User: A tyrosine sits amid the binding site of this GyrI-like small molecule binding protein from Larkinella. How does the minibinder meet it?

Target: MQLKKAPSLTTLAFSTRTTLPELNAFVRTVARQLYREAVRLDLEITGPIIWQYDGVDGKPETVFQLDILLPIHSAQGEPADTLAFKTVAAFSCASVEHTGPWDGLAIVYPSLRSRLMQEGYQQGARSREVYINMDFENPANNVTEIQVQII

Starting binder: MPRYLSFTYPVPVRVRVPDSMPERILRRVARDARRILRRLGRLTDDDIVEIVENNPNPAVVRALLAARRRLRARAAA

In silico complex, binder last:
């Protein structure tokens, strides 16, 4: 567990309200859309894709905000109607890294949140998954940073 | 301290990588990027879109697009 402040970011974003069971519909498809758009608009990509969650409580019926973010240097041109440029604020968080298939994230979040509670931190409603490396052919190579907001 | 992957062919580019990227993954990403960069002069715009859509490795995509931007800037000069 590492404590840090993620900086403000300029992003090309896909934003929706969804539920945990529906998340699979966005896997891979939104990343493709974001990358295709970045080439079309000649955007300078500055970091990995981030999935940002606001309001997840672990229940399948809960509707929460999902932002899938592609960090860029600066906005230019007009994105497709389903996308928008979005500036996200600096983000104080506790961070852990997970290597391997994303199924393992179901264990990582409770473990991290339990450690934060044990150590007396207040947790905010926001969390992020930073997809440092994605490998759909060999998921053992996935590297994902989990970030949980602290107050 | 910033970490970088550096490539010299077809043009010099450096790509900042996350501090947390494991060395094993860095070596694979660098190898994949060099493989694509070797082909860059033969890639059409449609080829580039296909590569970035189907290869979500962030550092590979950034290296490819950075090299393309530098080649375009050299051609315009």
């Amino acid at each position: 567990m590492q404590l840090k402040k993620a900086p403000s970011l300029t992003t090309l974003a896909f934003s929706t309200r969804t539920t945990l069971p529906e998340l699979n519909a966005f896997v891979r498809t939104v990343a493709r859309q974001l990358y295709r758009e970045a080439v079309r608009l000649d955007l300078e990509i500055t970091g990995p894709i981030i999935w940002q969650y606001d309001g997840v409580d672990g229940k399948p019926e809960t509707v929460f905000q999902l932002d899938i973010l592609l960090p860029i240097h600066s906005a230019q041109g007009e994105p497709a109607d389903t996308l928008a440029f979005k500036t996200v604020a600096a983000f104080s968080c506790a961070s852990v890294e997970h290597t391997g298939p994303w199924d393992g994230l179901a264990i990582v979040y409770p473990s991290l949140r339990s450690r934060l509670m044990q150590e007396g931190y207040q947790q905010g409603a926001r969390s992020r998954e930073v997809y440092i490396n994605m490998d759909f052919e060999n998921p053992a190579n996935n590297v994902t940073e989990i970030q949980v907001q602290i107050i | 301290m910033p970490r970088y992957l550096s490539f010299t062919y077809p043009v010099p580019v450096r790509v900042r990588v996350p501090d947390s990227m494991p060395e094993r993954i860095l070596r694979r990403v660098a190898r994949d990027a060099r493989r694509i960069l070797r082909r860059l002069g033969r890639l059409t715009d449609d080829d580039i879109v296909e590569i970035v859509e189907n290869n979500p490795n962030p550092a590979v995509v950034r290296a490819l697009l950075a090299a393309r931007r530098r080649l375009r800037a050299r051609a315009a000069a």

Model: Binder V52 and V61 rest against that tyrosine, target Y35. Nearby, binder E53 pairs with target R36, while binder R69 and R72 pair with target D42. Every structure and binding outcome here comes from computation, not measurement. Each candidate edits the incumbent, the best design so far, and is compared with it.

User: Would E53R/R69N hurt the binder's grip?

Model: Yes, predicted binding weakens sharply. Binder E53 in helix 2 and R69 in helix 3 supply salt bridges to target R36 and D42, and both complementary charges disappear. The candidate has no reliable pose, and neither edit can be blamed alone.

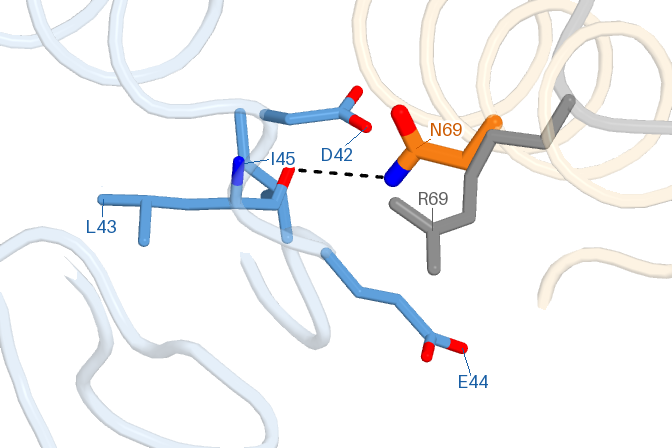
R69N near target D42, L43, E44 and I45, with the old side chain gray, the new orange and target residues blue. Here and below, any dashes link polar atoms that lie close in one sampled model; the discussion ignores those that don't recur across predictions.

User: Does R69E cost us anything?

Model: Yes, much of the predicted binding is lost. Binder R69 pairs with target D42 and hydrogen-bonds to its backbone. Glutamate would probably repel that acid, though the new pose is too uncertain to read.

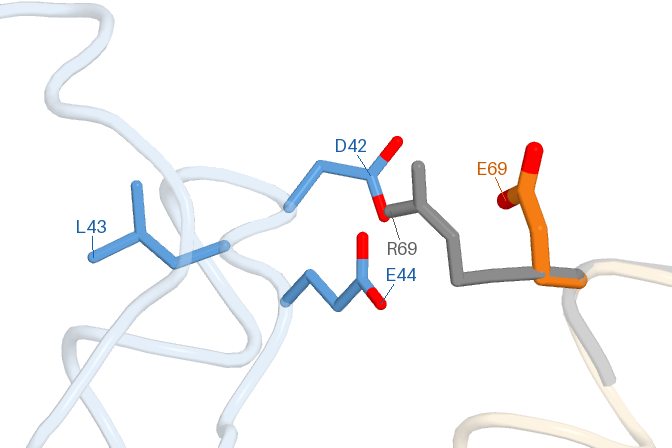
R69E beside target D42, L43 and E44.

User: Is binding gained or reduced with V49L/P58S?

Model: Gained, by prediction, making this the incumbent. In helix 2, the larger binder L49 keeps valine's contacts with target R36 and V39. In the following loop, binder P58 lies against target P48, I132 and N133, whereas serine only grazes target Y35 and P48. Better packing or a freer loop could help, but their effects aren't separated.

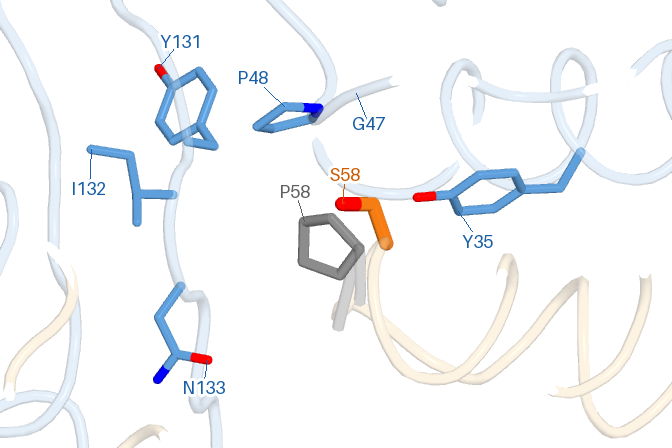
P58S among target Y35, P48, I132 and N133.

User: Would L49D hurt the grip?

Model: Yes, it is expected to weaken greatly. Aspartate forms a salt bridge with target R36 but gives up leucine's contact with target V39. Nonpolar packing seems worth more here than an added charge pair.

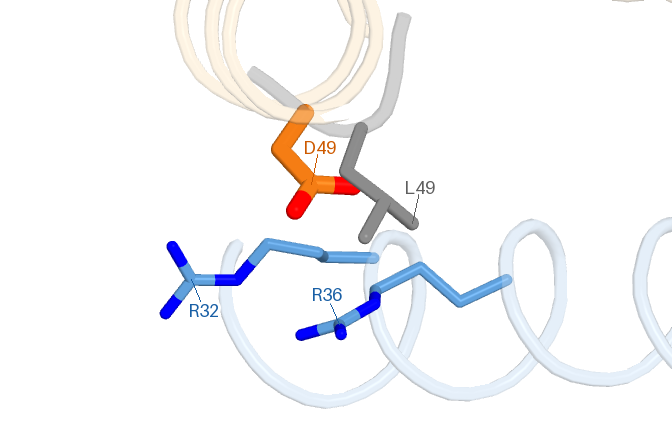
L49D near target R32 and R36, with the old binder laid onto the new pose.

User: Does V52Y/E53D cost any binding?

Model: Yes, the computed loss is large. In helix 2, binder V52 touches target Y35 and V39; tyrosine keeps only Y35. The shorter acid at binder 53 switches its salt bridge from target R36 to R32 and gains a backbone hydrogen bond with target R28. The helix may be displaced, through either edit or both.

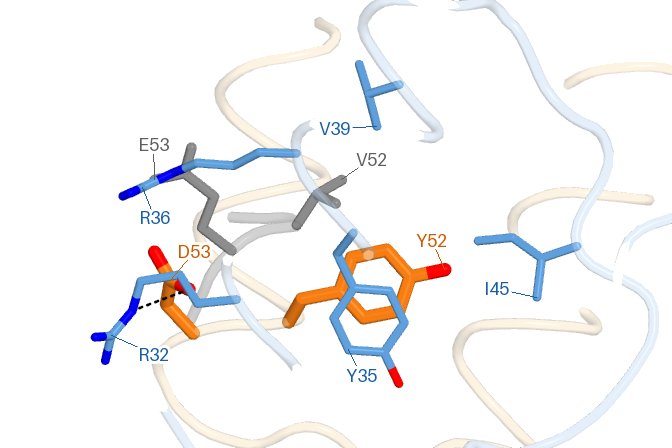
V52Y/E53D facing target R32, Y35, R36 and V39.

User: Is binding gained or reduced with R62Y?

Model: Reduced, in the model. Binder R62 in helix 3 lies along target I45 and G47, while tyrosine meets I45 and P48. Binder R69 gains a salt bridge to target E44, yet the ring apparently substitutes poorly for a flexible, charged chain.

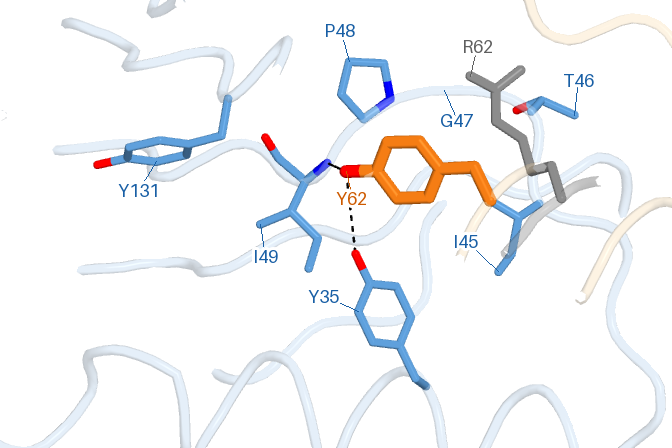
R62Y beside target I45, G47 and P48.

User: Would I25L loosen the binder's hold?

Model: Yes, predicted binding weakens. This helix 1 position still touches target N133 and N141, but binder M21 leaves target I132 and binder R24 loses its hydrogen bond to target N141. Moving the side chain's branch may unsettle its neighbours.

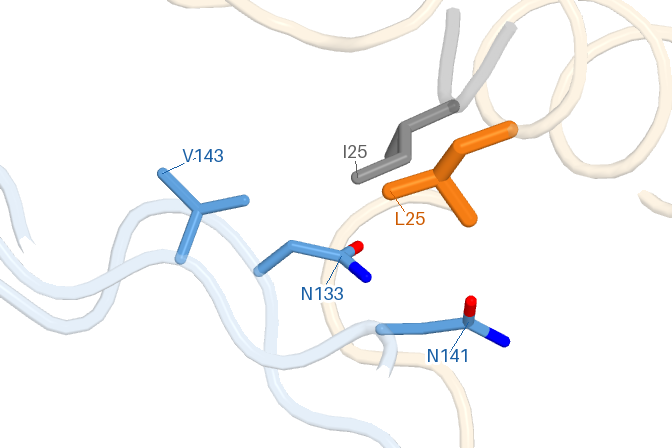
I25L against target N133, N141 and V143.

User: Does E53R alone cost us anything?

Model: Yes, modelled binding falls. The salt bridge to target R36 disappears, and the new arginine lies against target R32, where like charges probably repel. The loss is smaller than with E53R/R69N, suggesting that R69N adds harm there.

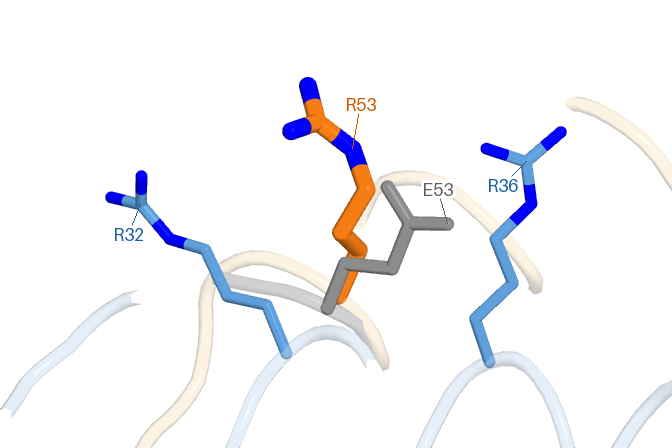
E53R near target R32 and R36.

User: Is binding gained or reduced with R69A?

Model: Reduced, by prediction. Arginine bonds with target D42 and touches target E44, while alanine makes no lasting contact. Removing the charge costs less than reversing it, consistent with an acidic loop that favors a positive partner.

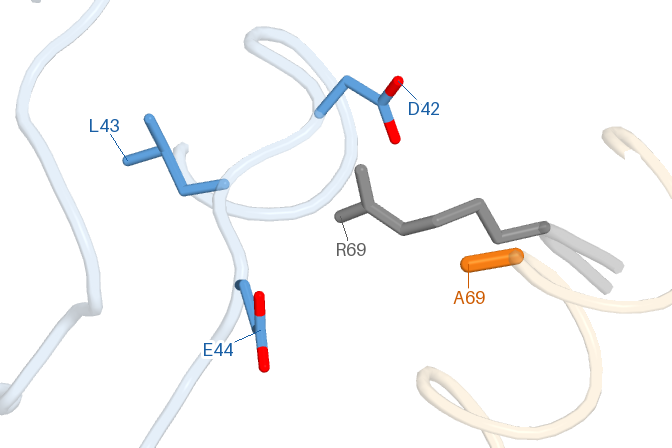
R69A beside target D42, L43 and E44.

User: Would P12S hurt the grip?

Model: No, predicted binding improves, and this becomes the incumbent. Neither residue at this binder loop position steadily touches the target. Elsewhere, binder P22, R24 and P56 gain contacts with target T99, A140 and R32, respectively, while binder M21, I25 and R28 lose theirs with target I132, N133 and D135. The effect looks indirect, and these exchanges don't clearly explain it.

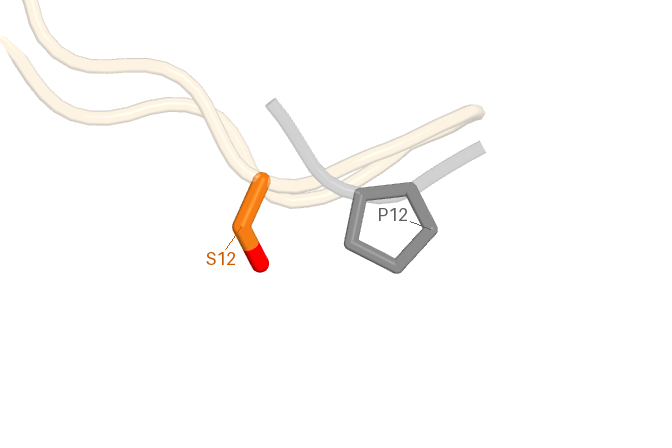
P12S, with no target residue close enough to draw.

User: Does N54Y/A59K cost any binding?

Model: Yes, a large loss is predicted. Binder N54 in helix 2 only brushes target R28, while binder A59 in helix 3 makes a backbone hydrogen bond with target N133. Either bulkier replacement might crowd the interface, but without a dependable pose the cause stays open.

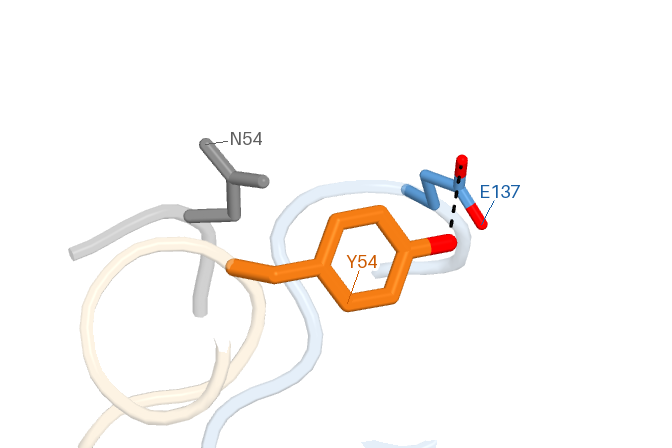
N54Y near target E137.

User: Is binding gained or reduced with N54R?

Model: Gained, in the model, so this candidate is the new incumbent. Arginine still skims target R28 and now also target E137. Binder R69 adds contact with target D42 and a hydrogen bond to target L43's backbone, losing a salt bridge to target E44. Attraction to E137 may help, though such light contact is thin evidence.

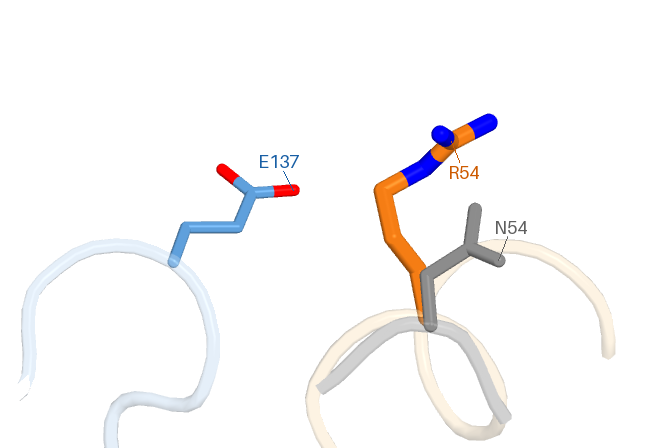
N54R near target E137.

User: Would R62I loosen the hold?

Model: Yes, computed binding drops steeply. In this incumbent, binder R62 rests on target Y35 and P48 and hydrogen-bonds to target I132's backbone. Isoleucine touches target I45 and G47 instead. Its shorter side chain cannot donate that bond, which plausibly contributes.

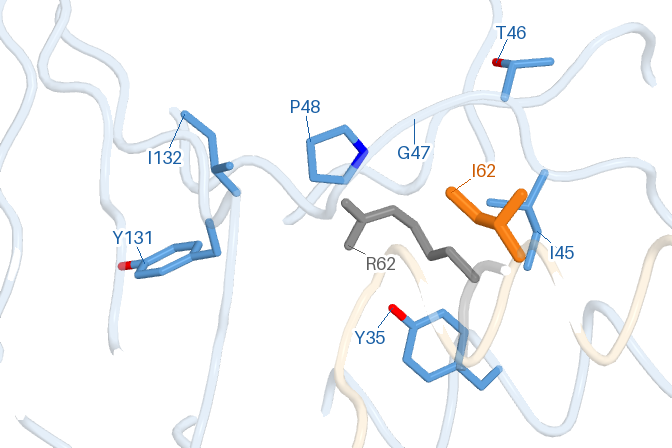
R62I among target Y35, I45, G47, P48 and I132.

User: Does R54M/L65I cost us anything?

Model: Yes, predicted binding declines. Methionine loses arginine's faint contact with target E137. In helix 3, binder L65 spans target Y35 and V39, whereas isoleucine reaches only Y35. Lost charge, altered packing or both could be responsible.

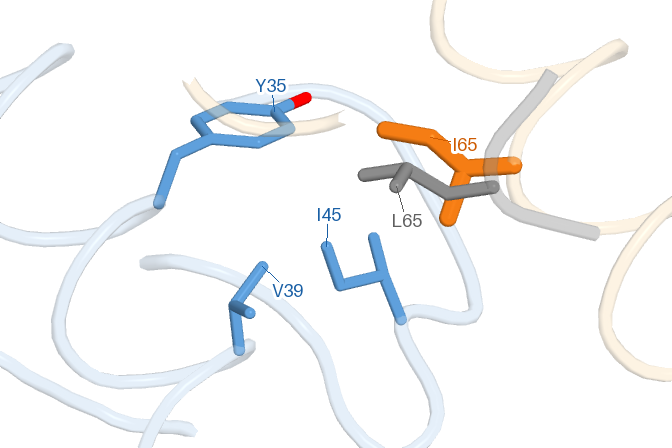
L65I facing target Y35, V39 and I45.

User: Is binding gained or reduced with P18A/R62M?

Model: Greatly reduced, by prediction. Binder loop residue P18 touches target E97 and I132; alanine keeps only I132. Methionine meets target G47 but lacks arginine's contacts with target Y35, P48 and I132. That echoes the other replacements of binder R62, although P18A may share the blame.

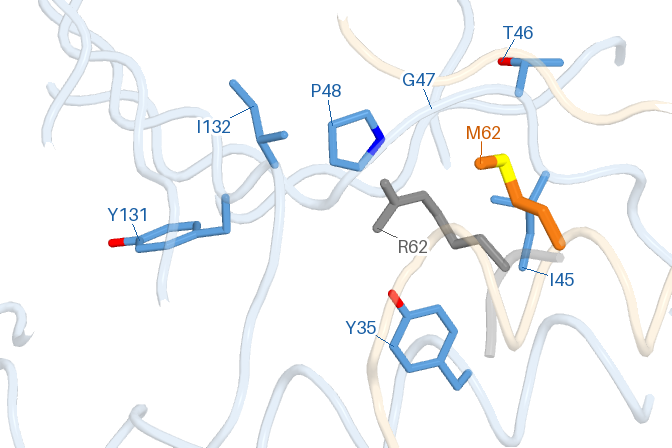
R62M among target Y35, G47, P48 and I132.

User: Would S20D/I25A hurt the grip?

Model: Yes, it is expected to weaken severely. Binder loop residue S20 hydrogen-bonds to target E97, and binder I25 nestles against target N141 and V143. Neither replacement holds a steady contact. Aspartate may repel E97 and alanine may be too small, but their shares are unknown.

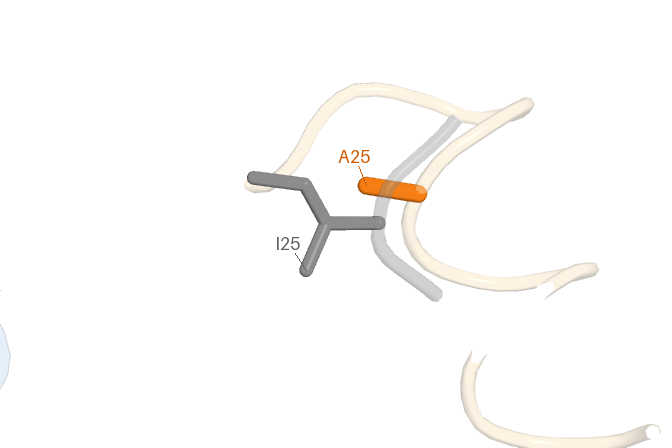
I25A, with the old binder laid onto the new pose and no target residue close enough to draw.

User: Which design comes out best?

Model: The incumbent carrying P12S/V49L/N54R/P58S, predicted to bind far better than the start, with a confidently modelled interface.

Final binder: MPRYLSFTYPVSVRVRVPDSMPERILRRVARDARRILRRLGRLTDDDILEIVERNPNSAVVRALLAARRRLRARAAA

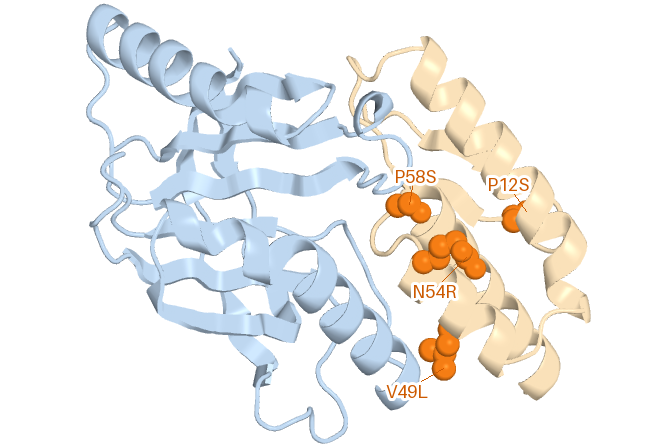
The final complex, with the target pale blue, the binder pale orange and side chains that differ from the start as orange spheres.

User: What does this target want from a binder?

Model: The predictions favor nonpolar side chains at binder 49, 52 and 65, covering target Y35 and V39. Around them, they favor complementary charges: glutamate at binder 53 for target R36, and arginine at binder 69 for the acidic loop around target D42. At binder 62, arginine reaches target I132's backbone and outperforms tyrosine and isoleucine.

At binder 25, isoleucine is preferred to leucine, and nearby binder S20 offers target E97 a hydrogen bond. Binder N55, P56 and N57 also engage the region around target Y35 and M134 to F136, though no edit tests them. Serines at binder 12 and 58 and arginine at 54 accompany predicted gains with little direct contact, so positions outside the core deserve attention too.

The predictions disfavor like charges facing the target's charged patches, an acid at binder 49, and replacements that give up the reach and hydrogen bonding of binder R62 or R69.